Nanobody designs against a DsrE/DsrF-like protein

The target is a DsrE/DsrF-like family protein from Alcanivorax: MANHTLYIATGSHPFSSQFQEMLDMLLTGAAFGQATTLWLTPPALATLKLCPNDTLMQLADFGVRCVTEKPGRGENTTAATPCPVSADPLGYDELLSLRTQCDQILVF

The starting nanobody, numbered sequentially along its chain: DVQLQASGGGSVQAGGSLRLSCVASQNISSFYTVGWYRQVPGSQRERVALIHREIVIYAGSVEGRFTISRDNAKNSIYLQMNNLKPEDSAVYYCRATLRRMYWGQGTQVTVSS

Predicted complex (target, then binder):
């Protein structure tokens, strides 16, 4: 069985110690070969837009998958904010499936 | 801010070796993630090798031929490149990352068949 760790970012400031601890943990686990996904929730995306942090470009170097939530149907034109990193937009059912597939879930 | 100065590039025939060096303007502690990346015109910059928390990661195409190392006392990052192939020709960039991502200016490696 493959181990898969999901990190859920809930909106900590990108330069805070909490965000930096999250990034160090997920990059270290991925460097050891753990399957690793970072889920950027809408509050986290909003915070990254206001305070860009290019260190998230490292995710691809470590093979970390980044995912976001698709905008709601009525918000496609106004809520469709460009993701500051390369990420896969997932629907609610896809996000639920991802959570059930992961052996460990960490919330930051 | 950290400034990175890359050097050691040049022209070499296939099968040859080069050693790249990257010197930082200030102390880069073991907490920095350090690495070498390369780019050919028209392509995205790709990871060649990196060191994160003493863990070393190589691109599959260079594993066994390239060795990344660091010397914290000299604030330096190295890439030993052996058995060079024409496909290794690119501009090579060093990078150091902790709270910000710092790039070197690049050094050209050209491998002729």

Every structure and binding outcome here comes from computation rather than experiment.

Q: Does predicted binding get worse or better when the starting nanobody, our first template, takes R53H+I55T+R99Y?

A: Worse. In the binder's CDR2 loop, His53 makes a hydrogen bond to the target's Asp24 where arginine made a salt bridge, and Thr55 keeps the target's Ala31 but loses Phe32. In CDR3, Tyr99 trades a hydrogen bond to the target's Phe15 backbone for contacts with Gln20 and Asn53. Losing a charge pair and nonpolar contact could explain the drop, but no swap is isolated. The template stays.

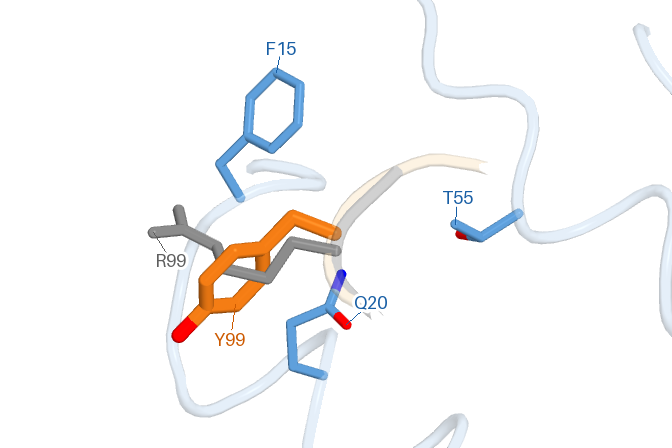
R99Y near the target's Phe15, Gln20 and Thr55, with the old side chain gray, the new one orange and target residues blue. These views use one predicted model apiece and draw its polar contacts as dashes; the text counts only contacts that most of the models share.

Q: Does H52F sacrifice binding strength?

A: No, predicted strength is about the same. Like histidine, the binder's Phe52 rests on the target's helical residues Leu27, Thr28 and Phe62, but it cannot hydrogen-bond to Thr28. The binder's Tyr32 gains contacts with the target's Gln20, Asp24 and Leu27, which may compensate. The swap is not kept.

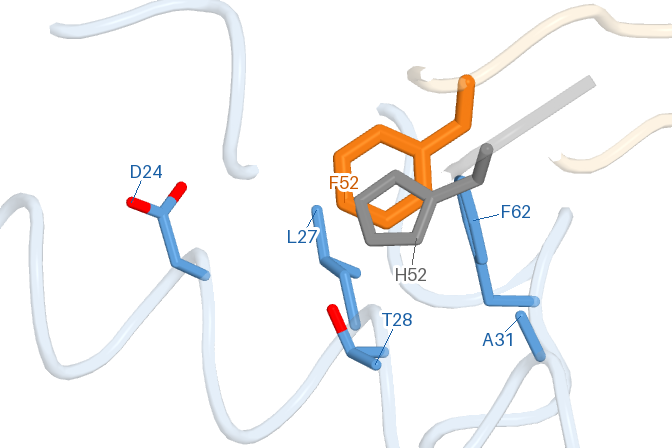
H52F among the target's Asp24, Leu27, Thr28, Ala31 and Phe62.

Q: After H52F+R53K+R99Y, does the binder attach better than before?

A: Yes, it is predicted to attach better. The binder's Phe52 covers the same patch as histidine, while Lys53 keeps the salt bridge to the target's Asp24 and also lies against it. Tyr99 now rests on the target's Phe15, a suitable aromatic partner, and forms a backbone-to-backbone hydrogen bond with Asp54. The binder's Tyr32 again engages the target's Asp24 and Leu27. H52F alone was neutral, so the gain probably needs at least one of its companions. This design becomes the template.

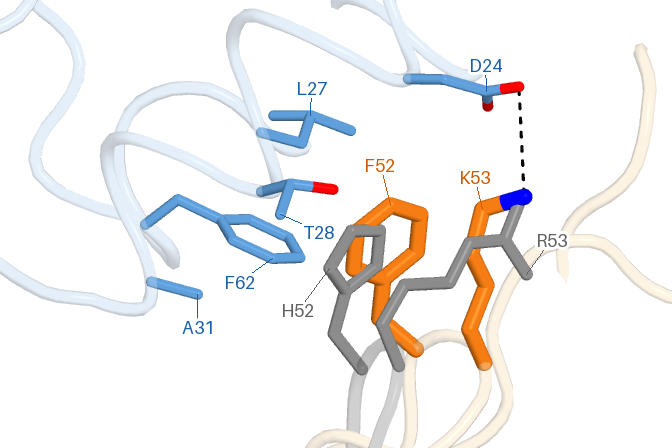
H52F and R53K beside the target's Asp24, Leu27, Thr28 and Phe62.

Q: Is M101S predicted to strengthen or weaken binding?

A: To strengthen it. Ser101, in the binder's CDR3, keeps methionine's backbone hydrogen bond and packing with the target's Asp54, but gives up Met57. Nearby, the binder's framework residue Tyr37 gains a hydrogen bond to the target's Gln58, while Arg95 loses its hydrogen bond to Gln58 and salt bridge to Asp61. A small polar residue may suit this acidic spot, though these mixed changes do not clearly explain the gain. Ser101 joins the template.

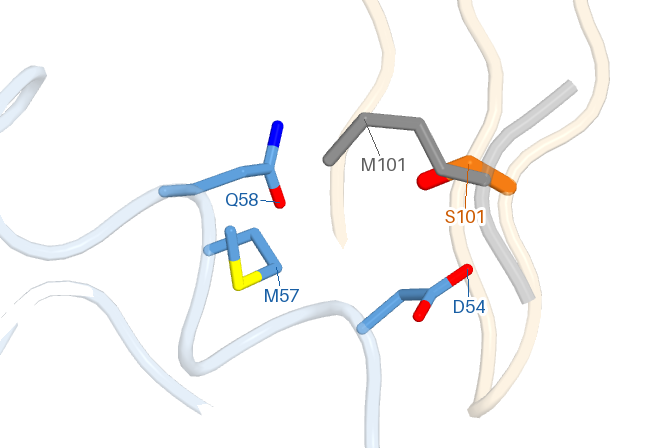
M101S beside the target's Asp54, Met57 and Gln58.

Q: Does binding get worse or better with I57L?

A: Neither, by prediction. At this CDR2 position of the binder, leucine touches the target's Ala31 and Phe62 just as isoleucine does. The nonpolar patch seems to accept either shape, and the template keeps Ile57.

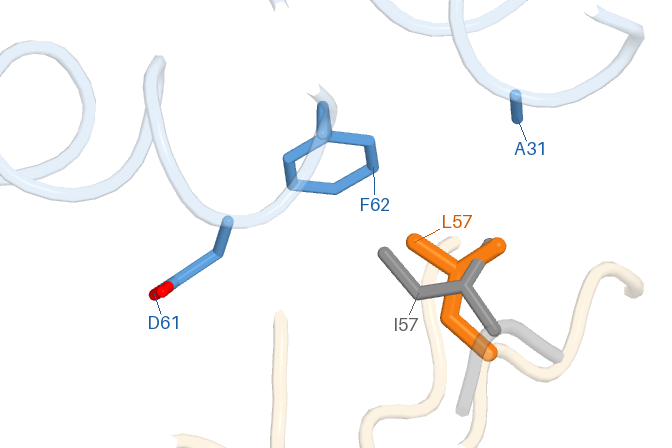
I57L near the target's Ala31, Asp61 and Phe62.

Q: Does R100H cost any binding strength?

A: No, predicted strength is preserved. Arginine and histidine at this CDR3 position both merely graze the target's Asp54, so little seems to be at stake. The binder's Ile57 loses contact with the target's Ala31 without evident cost. Arg100 stays.

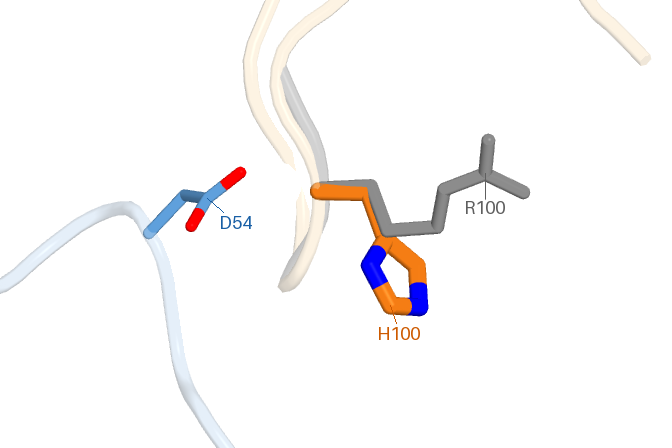
R100H near the target's Asp54.

Q: Does the binder attach better after R95Q?

A: Yes, it is expected to. In the template, the binder's CDR3 residue Arg95 only leans on the target's Gln58, whereas Gln95 hydrogen-bonds to it. With the salt bridge to the target's Asp61 already gone, a shorter, neutral amide plausibly fits better. The binder's Tyr32 and Phe52 also gain packing against the target's Asp24. Gln95 is carried forward.

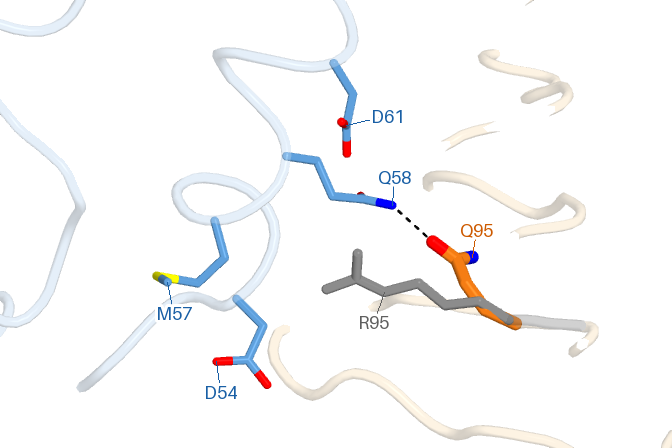
R95Q among the target's Asp54, Met57, Gln58 and Asp61.

Q: Is I55P predicted to strengthen or weaken binding?

A: To weaken it greatly. The binder's Ile55 lies against the target's Thr28 and Phe32, while proline touches Ala31 and Phe32. The binder's Lys53 also stops packing against the target's Asp24, and new hydrogen bonds from CDR3 do not make up the loss. Proline has less reach and restricts the backbone, so it may distort CDR2. The template keeps Ile55.

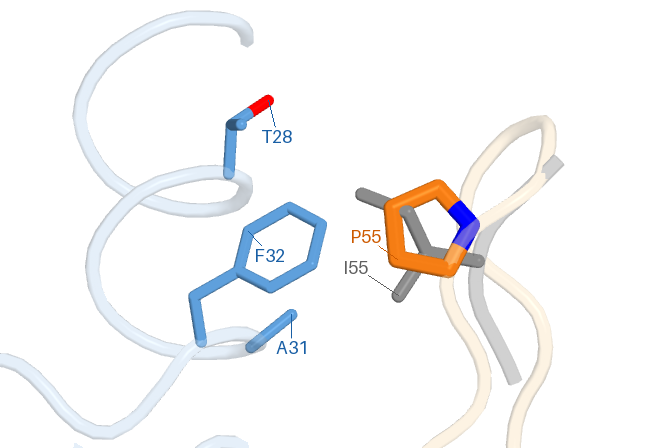
I55P beside the target's Thr28, Ala31 and Phe32.

Q: Is binding worse or better with L50K+I57V+R100W?

A: Far worse, the prediction says. The binder's Leu50, in CDR2, touched the target's Phe62, and lysine adds contact with Asp61 and a hydrogen bond to Gln58. Val57 loses the target's Ala31, and Trp100 reaches its Phe15. Meanwhile, the binder's Tyr37 loses its hydrogen bond to the target's Gln58 and its packing on Asp61. A charge beside the Phe62 ring may be costly, but the blame cannot be divided. None of the swaps is kept.

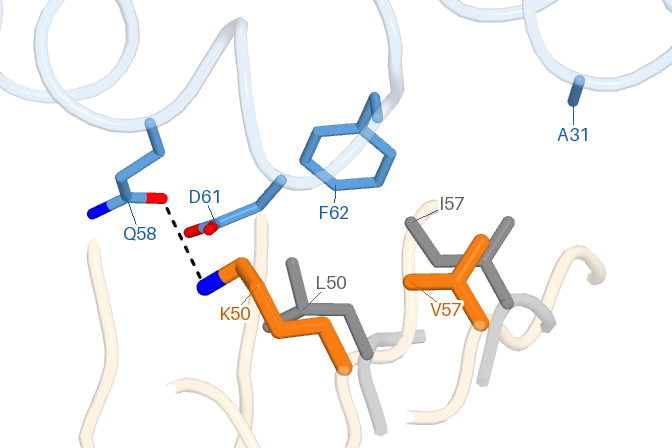
L50K and I57V near the target's Ala31, Gln58, Asp61 and Phe62.

Q: Does Y32L+F52L+Y99R sacrifice binding strength?

A: Yes, a great deal of predicted strength is lost. The binder's Tyr32, in CDR1, lay against the target's Leu23, Asp24, Leu27 and Thr55 and hydrogen-bonded to Asp24. Leucine only brushes Asp24 and Leu27. Leu52 loses the target's Asp24, and Arg99 still contacts Phe15 but drops the backbone bond to Asp54. Removing these aromatic rings together probably leaves the surface poorly covered. The template is unchanged.

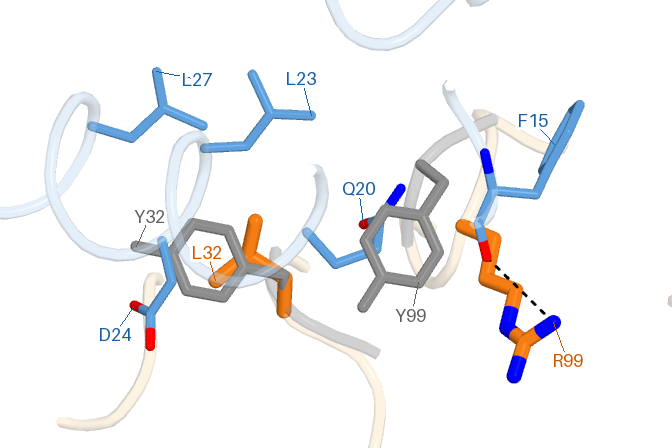
Y99R and Y32L near the target's Phe15, Gln20, Leu23, Asp24 and Leu27, with the old binder laid onto the new pose.

Q: Does the binder attach better with R100H, now that the template carries Gln95?

A: No, it is modelled to attach about as before. Either residue again makes only glancing contact with the target's Asp54, which suggests a peripheral position. The binder's Thr33 loses contact with the target's Phe62, apparently harmlessly. Arg100 remains.

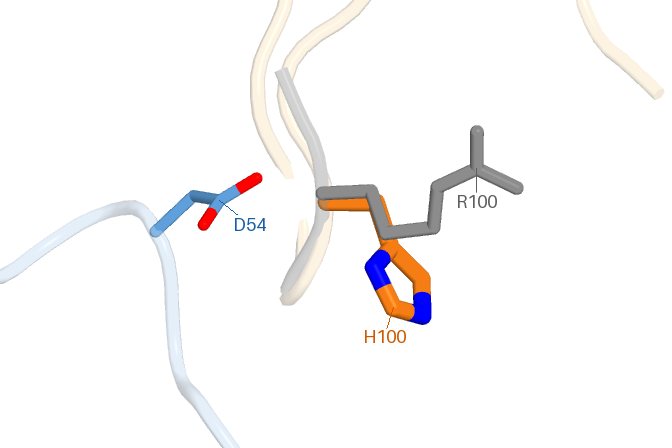
R100H beside the target's Asp54.

Q: Is L50F predicted to strengthen or weaken binding?

A: To weaken it. The binder's Phe50 touches the target's Gln58 and Asp61 as well as leucine's partner Phe62, but the binder's Tyr32 and Phe52 stop packing against the target's Asp24. The larger ring may nudge the binder out of position, so extra contact here need not mean a better fit. Leu50 stays.

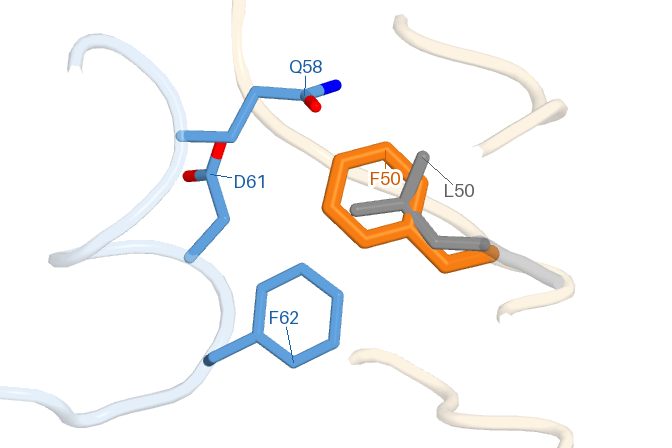
L50F against the target's Gln58, Asp61 and Phe62.

Q: Does binding get worse or better with I55K?

A: Worse, as computed. Like proline, the binder's Lys55 touches the target's Ala31 and Phe32 but not Thr28. The binder's Tyr32 and Phe52 also lose their packing against the target's Asp24. Lysine finds no acidic partner, and this largely nonpolar patch probably prefers isoleucine, which the template keeps.

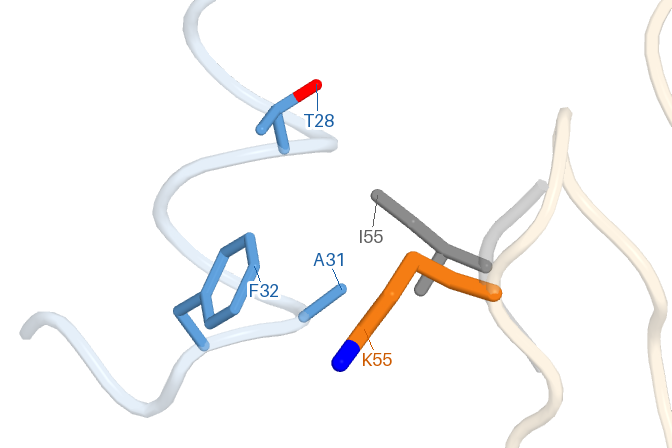
I55K beside the target's Thr28, Ala31 and Phe32.

Q: Does Y32L+I57Q+Y99R give up binding strength?

A: Yes, predicted strength falls sharply. The binder's Leu32 touches the target's Leu27 and Thr55 but loses Leu23 and the hydrogen bonds to Asp24. Polar Gln57 keeps the target's Phe62 and loses Ala31. Arg99 retains tyrosine's contacts with the target's Phe15 and Asp54. The contacts point toward positions 32 and 57, though neither swap is tested alone. The template stands.

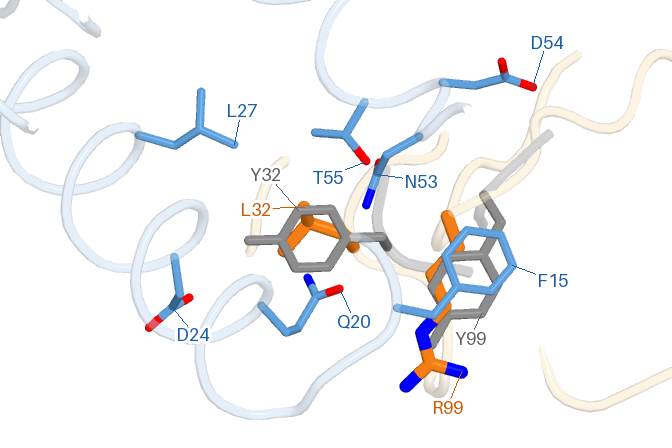
Y32L and Y99R near the target's Phe15, Asp24, Leu27, Asp54 and Thr55.

Q: After Y32W, does the binder attach better?

A: No, it is predicted to attach less well. The binder's Trp32 still covers the target's Leu23, Asp24 and Leu27, and trades Thr55 for Gln20. However, it lacks tyrosine's hydrogen bonds to the Asp24 side chain and backbone. Aromatic bulk alone seems insufficient, and the hydroxyl probably matters. Tyr32 stays.

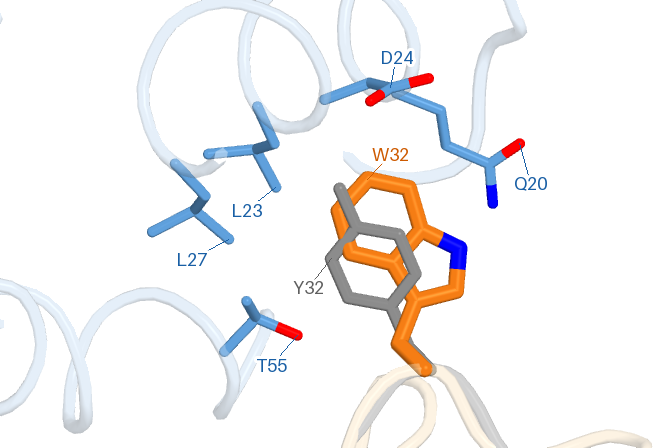
Y32W among the target's Gln20, Leu23, Asp24, Leu27 and Thr55.

Q: Is Y99V predicted to strengthen or weaken binding?

A: To weaken it. The binder's Val99 keeps both the contact with the target's loop residue Phe15 and the backbone bond to Asp54, so the partners alone do not explain the loss. Tyrosine's broad ring may simply cover Phe15 better, and it remains in the template.

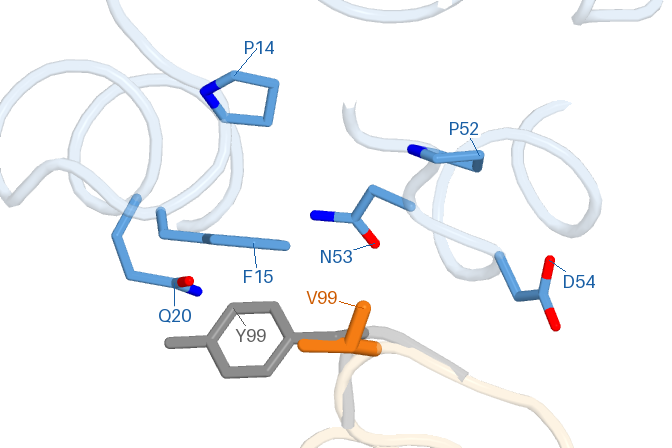
Y99V near the target's Pro14, Phe15, Asn53 and Asp54.

Q: Is binding worse or better with K53R?

A: Neither, in the prediction. The binder's restored Arg53 keeps the salt bridge to the target's Asp24, though not lysine's packing. Either positive residue seems to serve, which hints that the earlier gain from H52F+R53K+R99Y owed little to lysine. The template keeps Lys53.

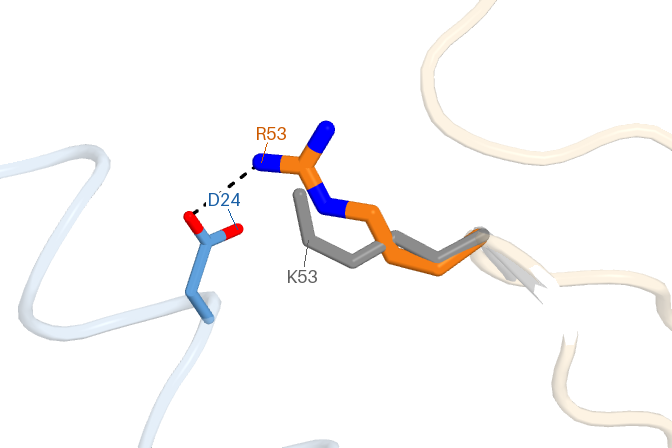
K53R beside the target's Asp24.

Q: Does F52I sacrifice binding strength?

A: Yes, the predicted loss is large. The binder's Phe52 spans the target's Asp24, Leu27, Thr28 and Phe62, but with isoleucine no reliable bound arrangement emerges, so new contacts cannot be described. Since histidine and phenylalanine both work here, the site may need a flat ring more than hydrophobicity alone. Phe52 stays.

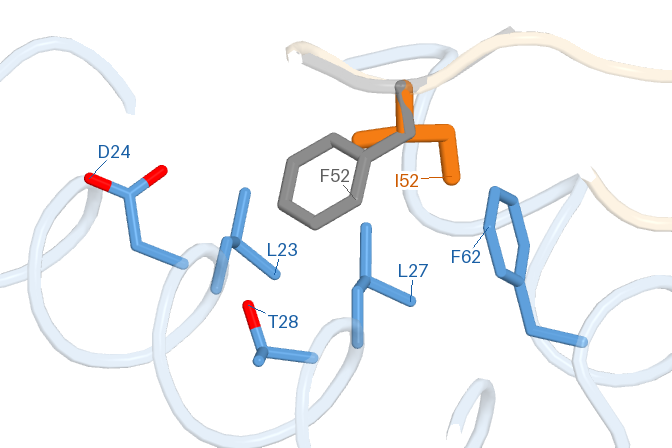
F52I near the target's Leu23, Asp24, Leu27, Thr28 and Phe62, with the variant laid onto the earlier design's pose.

Q: Does the binder attach better after F52L+I55V+Y99I?

A: No, it is predicted to attach far less well. The swaps shrink side chains that met the target's Leu27 and Phe62 (binder position 52), Thr28 and Phe32 (position 55), and Phe15 (position 99). The modelled placement is too uncertain to read contacts from. The result fits the earlier losses on removing rings at 52 and 99, without singling out a swap. The template is retained.

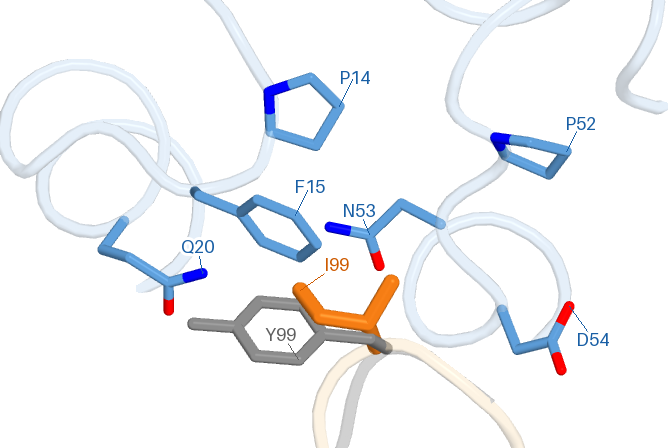
Y99I near the target's Pro14, Phe15, Asn53 and Asp54.

The best design overall carries H52F+R53K+R95Q+R99Y+M101S. It is predicted to bind far better than the starting nanobody, with a confidently modelled interface.

Its sequence is: DVQLQASGGGSVQAGGSLRLSCVASQNISSFYTVGWYRQVPGSQRERVALIFKEIVIYAGSVEGRFTISRDNAKNSIYLQMNNLKPEDSAVYYCQATLYRSYWGQGTQVTVSS

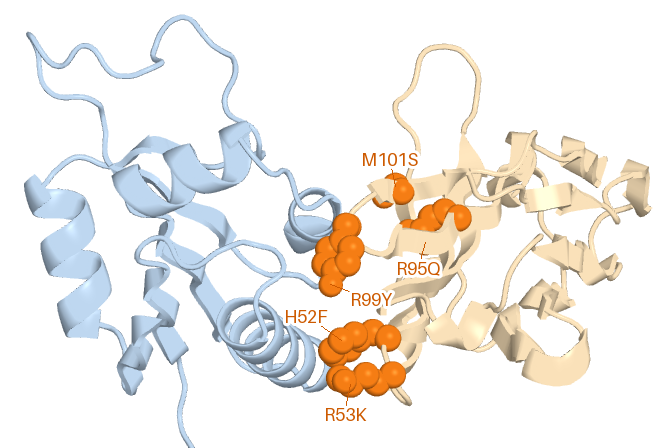
The whole final complex, with the target pale blue, the binder pale orange and the side chains that differ from the start as orange spheres.

Against this target, the predictions favor rings and nonpolar side chains on the helical patch of Leu27, Thr28, Ala31, Phe32 and Phe62. The binder supplies a flat ring at 52, leucine at 50, isoleucine at 55, and isoleucine or leucine at 57. The target's Asp24 is best met by the binder's Tyr32 and a lysine or arginine at 53, and its Phe15 by Tyr99.

Around the target's Asp54, Gln58 and Asp61, the predictions favor the binder's neutral, polar Gln95 and Ser101, alongside the untested framework contacts of Tyr37 and Arg47. Binder position 100 tolerates arginine or histidine. The predictions argue against aliphatic replacements for the rings at 32, 52 and 99, larger rings at 32 or 50, and proline or lysine at 55.